A nanobody against a cyanobacterial cupin

We began with a nanobody of 121 residues that had no dependable predicted position on its target, a cupin 2 conserved barrel domain protein from Cyanophyceae. Nothing here was measured; every structure and every effect on binding was computed.

The target sequence: MVATLASPPTTSIHLPDLIQYPASGVYSRILARDAVCRSSLFCLTAGTEIDKHTAPHNATIHIVEGAGKLTFQNEARFLEAGRFITVPAQIPYAIKALSNMTFVLTHSVNI

The starting nanobody: DVQLQESGGGSVQAGGSLTLSCTASGLVYNIPLSGWYRQAPGKERELIATILRSGTTDYKDSVQGRFIITRDNTGDNTKSTVTLQMNRLKPEDTAVYYCNTFDSKTDEETWGQGTRVTVSS

Here is the predicted structure of the unmutated complex.
Amino acid sequence: MVATLASPPTTSIHLPDLIQYPASGVYSRILARDAVCRSSLFCLTAGTEIDKHTAPHNATIHIVEGAGKLTFQNEARFLEAGRFITVPAQIPYAIKALSNMTFVLTHSVNI
Amino acid sequence: DVQLQESGGGSVQAGGSLTLSCTASGLVYNIPLSGWYRQAPGKERELIATILRSGTTDYKDSVQGRFIITRDNTGDNTKSTVTLQMNRLKPEDTAVYYCNTFDSKTDEETWGQGTRVTVSS
Repeated sequence: MVATLASPPTTSIHLPDLIQYPASGVYSRILARDAVCRSSLFCLTAGTEIDKHTAPHNATIHIVEGAGKLTFQNEARFLEAGRFITVPAQIPYAIKALSNMTFVLTHSVNI
Repeated sequence: DVQLQESGGGSVQAGGSLTLSCTASGLVYNIPLSGWYRQAPGKERELIATILRSGTTDYKDSVQGRFIITRDNTGDNTKSTVTLQMNRLKPEDTAVYYCNTFDSKTDEETWGQGTRVTVSS
């Protein structure tokens, strides 16, 4: 579907109602999706790592709760609630949860 | 810049207790999180406990209920001491224990030197 031809429905989600931490690893779910964007909730149990990877899409990451570490371009950034991060397409990055940590990840396609 | 000093390691029989301490010197309000890791022989270093600036704690399942992380900051904000109380120790808790923290202004990660804990059966 091409999102530019129709107004998408309004989405309103209270994120705390969706937060779940598994015994280990990652819980994720799609919050909203259209032809050009996908937003997903990621809940990482303390100690969980998302290994260094490269994505073909621009990404934004908004930390909802908890703390962690983002590694990219030979640098590390501390993650905490309220942090908003942009990662351009093709830039490799890794994430480690240093506590139970939740973030929203939005991928957007180039138009 | 933040400097860490660890203490409290040693040998103990199974069922015993030890208290580890990690003192961070520097501007403590720049320390959003402190953590304890351990590395057993032949194993990778693993995160076992964290404490956030808010006081929120998280524990790995294998130590939950036995280990307690706490933090005490000096009133002048020049030192932060993070303590790991380890109770009902088991031989599988034998490892080198490391404390770790971040400076939120510089994003600099700092590690302690490591302190050895040996639990004999």

A script chose the replacements, and each mutant was made from the current lead and compared with it. Residue numbers run sequentially along each chain, with no antibody numbering scheme.

The first mutant, with L52P in CDR2 and F102N in CDR3, was predicted to bind less tightly. Neither it nor its parent could be placed reliably, so contacts offered no explanation. The starting design stayed.

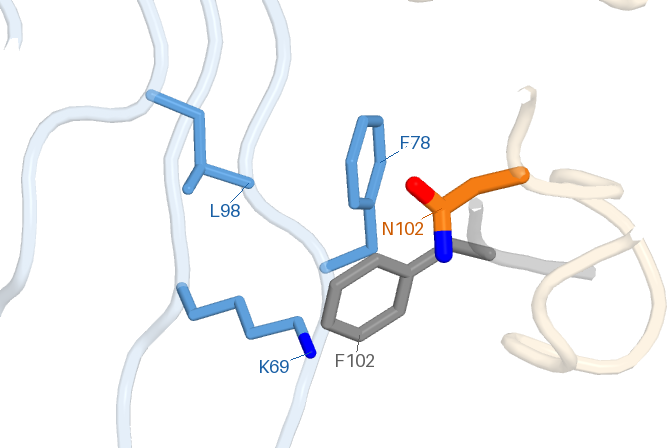
F102N is shown with target Lys69, Phe78 and Leu98, with the old side chain gray, the new one orange and target residues blue. Here and below, any dashes link polar atoms that lie close in one sampled model; the text follows the consensus of the predictions, so the two can differ.

V28I in CDR1 with F102W was flagged for a predicted gain in affinity. Now there was a pose to read: the binder's Trp102 lay against target Lys69, Phe78 and Leu98, while its Ile28 made no lasting contact. A broad indole ring plausibly suited those two hydrophobic side chains and the lysine's carbon stalk, although neither replacement was tested alone. Both went into the current lead.

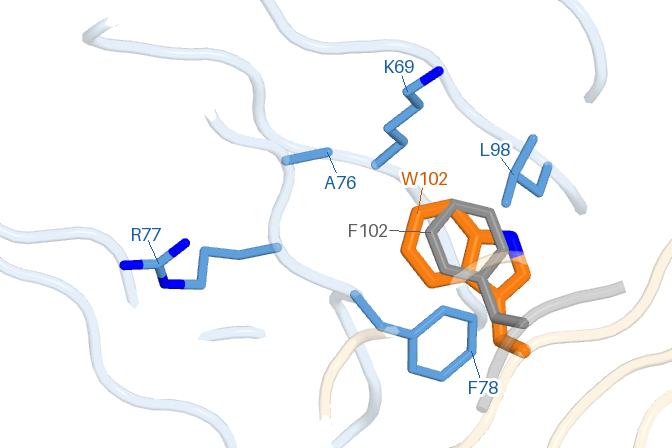
F102W is shown with target Lys69, Ala76, Arg77, Phe78 and Leu98.

D103S in CDR3 was expected to leave affinity about the same. Neither the aspartate nor the serine touched the target consistently, so this charge seemed to matter little. The current lead kept Asp103.

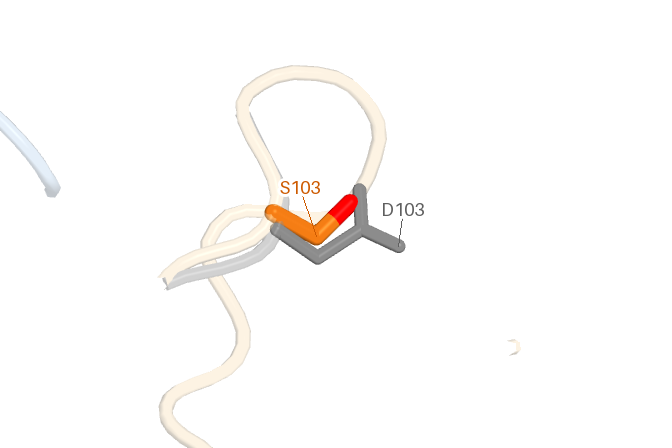
D103S is shown, with no target residue near enough to draw.

S54G, placed in CDR2 of the current lead, shifted predicted binding favorably. Neither residue held a contact with the target, but over in CDR3, Ser104 gained one with target Phe78. Glycine allows backbone shapes that other residues resist, so the benefit may have been indirect. Gly54 was carried forward.

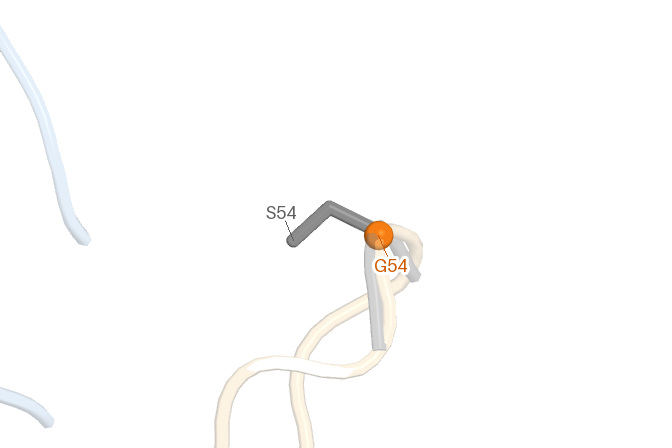
S54G is shown, with no target residue within drawing range.

Carrying D58F in CDR2 and D107G in CDR3, the binder was greatly impaired in modelled binding. Its Asp58 had rested against target Ala46 and Ser99 and hydrogen-bonded to the backbone of Asn100. Its Asp107 had lain along target Arg77, hydrogen-bonded to the backbone of Phe78 and formed a salt bridge with Arg83. The mutant had no reliable pose, and the blame could not be divided. Both replacements were dropped.

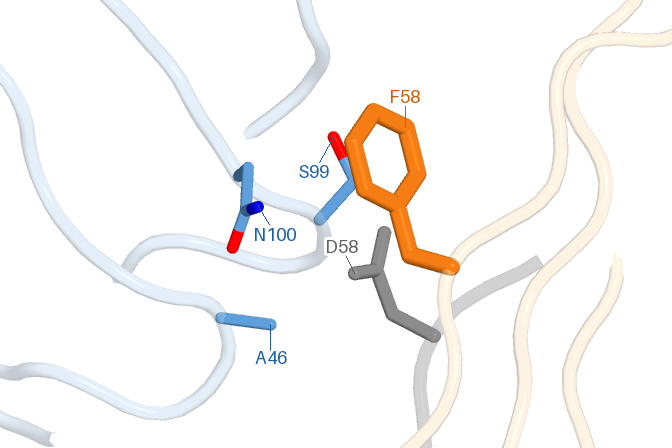
D58F is shown with target Ala46, Ser99 and Asn100.

With T50D in CDR2, predicted binding went down sharply. The binder's Thr50 had hydrogen-bonded to the backbone of target Leu98, and the mutant could not be placed with confidence. Aspartate lacks threonine's hydroxyl and is costly to bury, which may have made it a poor partner for that loop. Thr50 stayed.

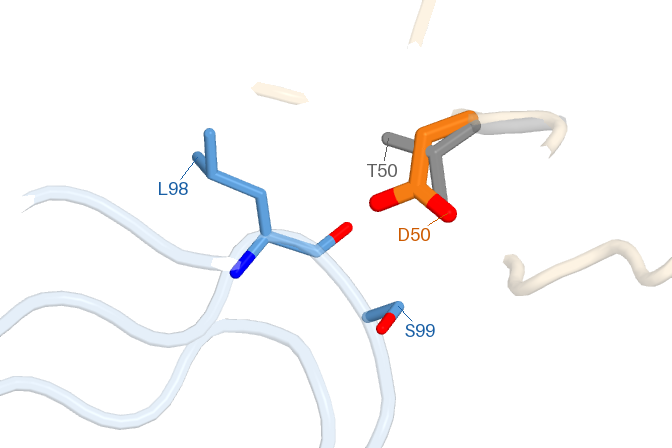
T50D, laid onto the earlier design's pose, is shown with target Leu98 and Ser99.

D107S with E109Q, both in CDR3, probably left the binder holding far less tightly, by the prediction. The pair removed the charges behind the salt bridges from Asp107 to target Arg83 and from Glu109 to target Lys69, and no clear pose remained. This suggested that the target's basic strand residues favored acidic partners, without showing which bridge mattered more. Neither replacement was kept.

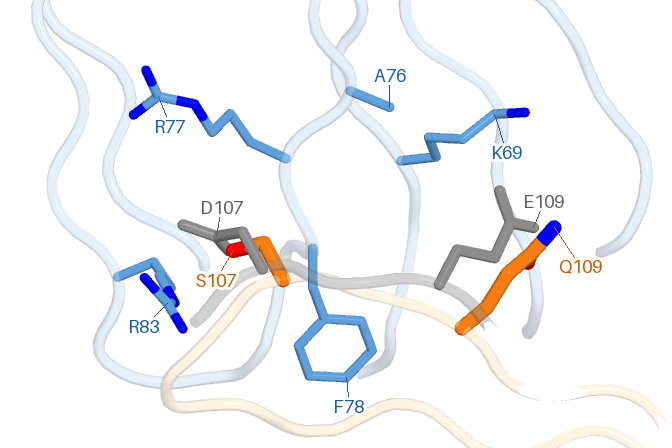
D107S and E109Q are shown with target Lys69, Ala76, Arg77, Phe78 and Arg83.

D107N alone was flagged for a predicted loss of affinity. Asparagine has nearly the shape of aspartate but no charge, and it merely grazed target Ala76, giving up Arg77, Phe78 and Arg83. Elsewhere, the binder's Leu47, Asp58 and Trp102 gained packing against target Ala46, Asn100 and Arg77 respectively, while its Leu52, Asp58 and Ser104 lost packing against Ser99, Ala46 and Phe78. The carboxylate apparently helped to hold the interface in register, and Asp107 stayed.

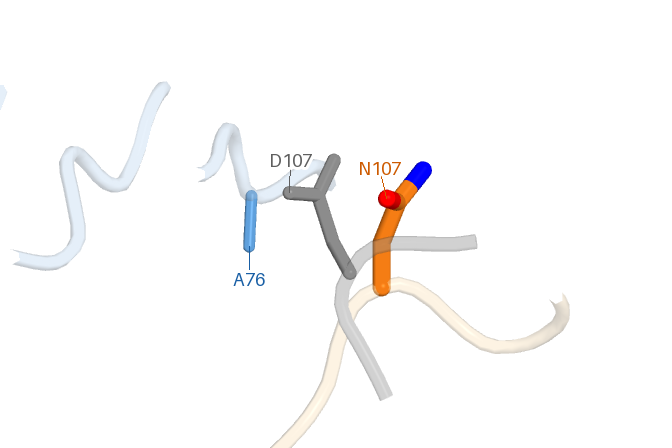
D107N is shown with target Ala76, the old binder laid onto the new pose.

P32G in CDR1 with W102R was expected to lower affinity greatly. The binder's Pro32 and Trp102 had both leaned on target Phe78, and the mutant found no settled position. Arginine may have fitted poorly on a hydrophobic patch beside the target's positive Lys69, but this pair could not establish that. The current lead stood.

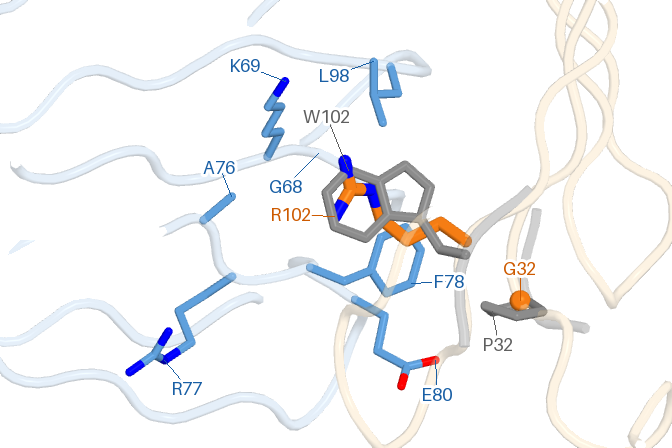
W102R and P32G, laid onto the earlier design's pose, are shown with target Gly68, Lys69, Ala76, Arg77, Phe78, Glu80 and Leu98.

R53Q in CDR2 and D107L, placed in the current lead, shifted computed binding very unfavorably. The binder's Arg53 had formed a salt bridge with target Glu80, as its Asp107 had with Arg83. Neutral side chains could preserve neither bridge, a likely reason why the pose became uncertain. The mutant was set aside.

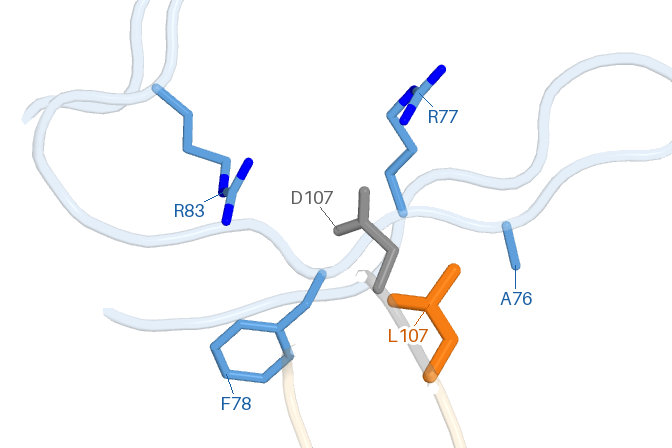
D107L is shown with target Ala76, Arg77, Phe78 and Arg83.

Carrying T50S and L52N, the binder was severely impaired in predicted binding. Its Thr50 had bonded to the backbone of target Leu98, and its Leu52 had rested on Ser99. Serine kept the hydroxyl, but both replacements removed nonpolar surface, perhaps loosening the fit against this loop. There was no trustworthy pose to check, and neither was retained.

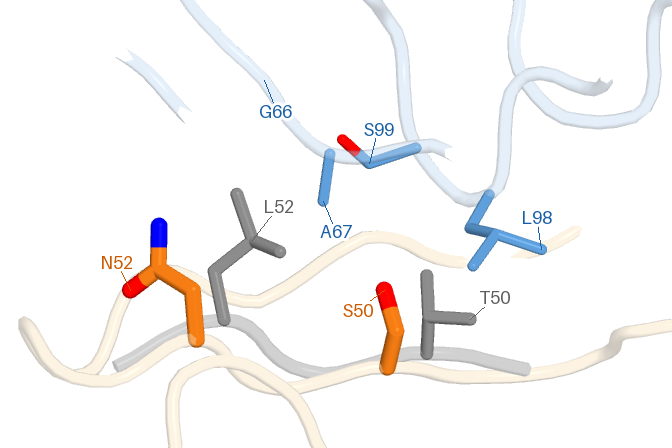
L52N and T50S are shown with target Gly66, Ala67, Leu98 and Ser99.

With L33A in CDR1 and S104N in CDR3, modelled binding went far down. The binder's Leu33 had covered target Phe78 and Leu98, while its Ser104 had touched Phe78 and made a backbone hydrogen bond to Arg83. Lost hydrophobic cover or crowding by asparagine could have explained why no firm pose emerged. The current lead was unchanged.

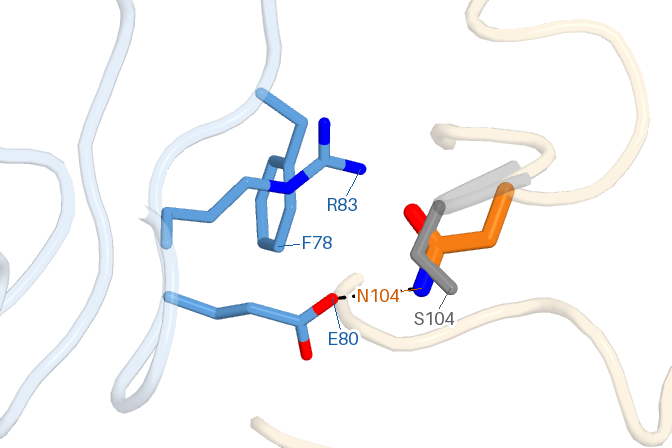
S104N is shown with target Phe78, Glu80 and Arg83.

L33S with S104G probably left the binder attached much less tightly, as computed. The same contacts were at stake, and again the position was unresolved. Position 104 had now been both enlarged and shrunk, each time alongside a smaller residue at 33, which pointed toward the leucine without isolating it. This pair was dropped too.

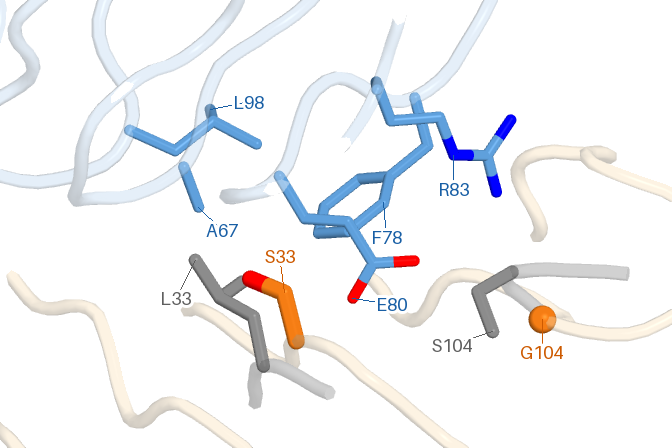
L33S and S104G are shown with target Ala67, Phe78, Glu80, Arg83 and Leu98.

L52K in CDR2 with K105Y in CDR3 was flagged for a large predicted loss of affinity. The binder's Lys105 had only brushed target Arg83, whereas its Leu52 had sat against Ser99. A charge at that packed position may have been costly, though the bulky tyrosine could also have contributed. The mutant had no dependable pose and was discarded.

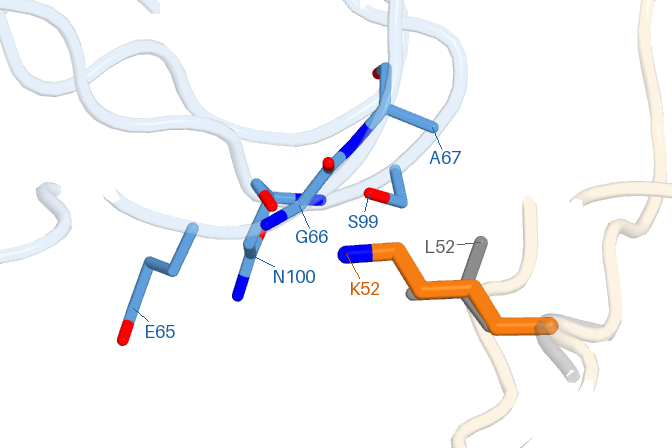
L52K, laid onto the earlier design's pose, is shown with target Glu65, Gly66, Ala67, Ser99 and Asn100.

P32G with D58S was expected to raise affinity. The binder's Gly32 only skimmed target Phe78, and its Ser58 kept Ser99 while releasing Ala46 and Asn100. Its Ser104 also came off Phe78, but its Leu52 gained target Ala67. These contacts did not readily explain the gain; perhaps smaller residues let CDR2 settle differently. Both replacements entered the current lead. In hindsight, this cast more suspicion on W102R in the earlier mutant containing P32G.

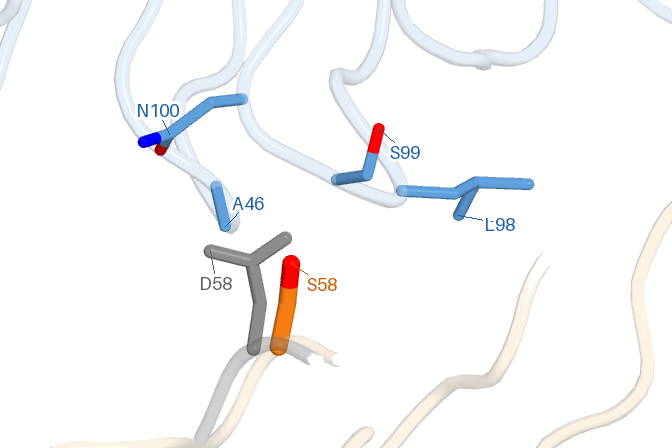
D58S is shown with target Ala46, Leu98, Ser99 and Asn100.

G32M and L52N, placed in that lead, shifted predicted binding strongly for the worse. Methionine added bulk near target Phe78, and asparagine replaced a leucine that had nestled against target Gly66, Ala67 and Ser99. Either could have upset the fit, and no convincing pose remained. Neither was kept.

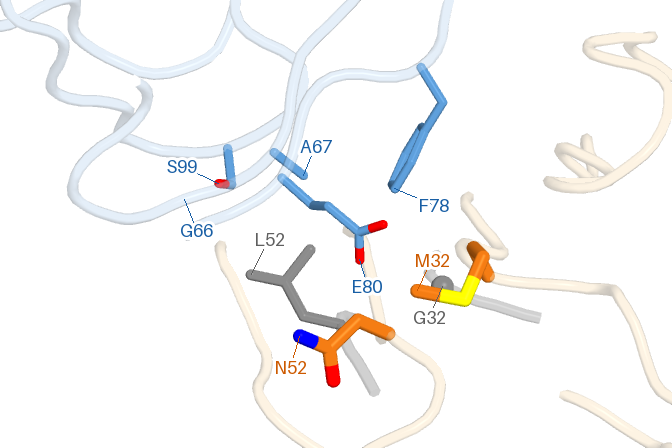
L52N and G32M are shown with target Gly66, Ala67, Phe78, Glu80 and Ser99.

The best design therefore carried V28I, P32G, S54G, D58S and F102W. It was predicted to bind far better than the start, with moderate confidence in its interface.

Its sequence: DVQLQESGGGSVQAGGSLTLSCTASGLIYNIGLSGWYRQAPGKERELIATILRGGTTSYKDSVQGRFIITRDNTGDNTKSTVTLQMNRLKPEDTAVYYCNTWDSKTDEETWGQGTRVTVSS

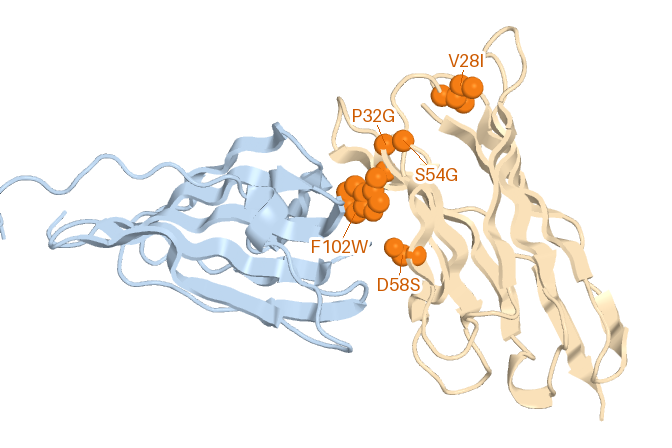
The whole final complex is shown with the target pale blue, the binder pale orange and the side chains that differ from the start as orange spheres.

So what did this target want? The predictions favored hydrophobic cover over its Phe78 and Leu98, supplied by the binder's Trp102 and Leu33, with framework Leu47 also on Leu98. Around that patch they favored matched charges: most clearly binder Asp107 against target Arg83, where even asparagine fell short, and less certainly binder Arg53 against Glu80. The binder's Ser104 hydrogen-bonded to those same two target residues.

In CDR2, the predictions favored threonine at 50 for its bond to the target backbone, leucine at 52 for packing, and glycine at 54. Small residues at 32 and 58 were favored as a pair. The clearest things to avoid were an aspartate at 50 and the loss of the one at 107. Mutants that shrank Leu33, replaced Leu52 or removed the aromatic ring at 102 also fared worse in the predictions, though each carried a second replacement that may have shared the blame.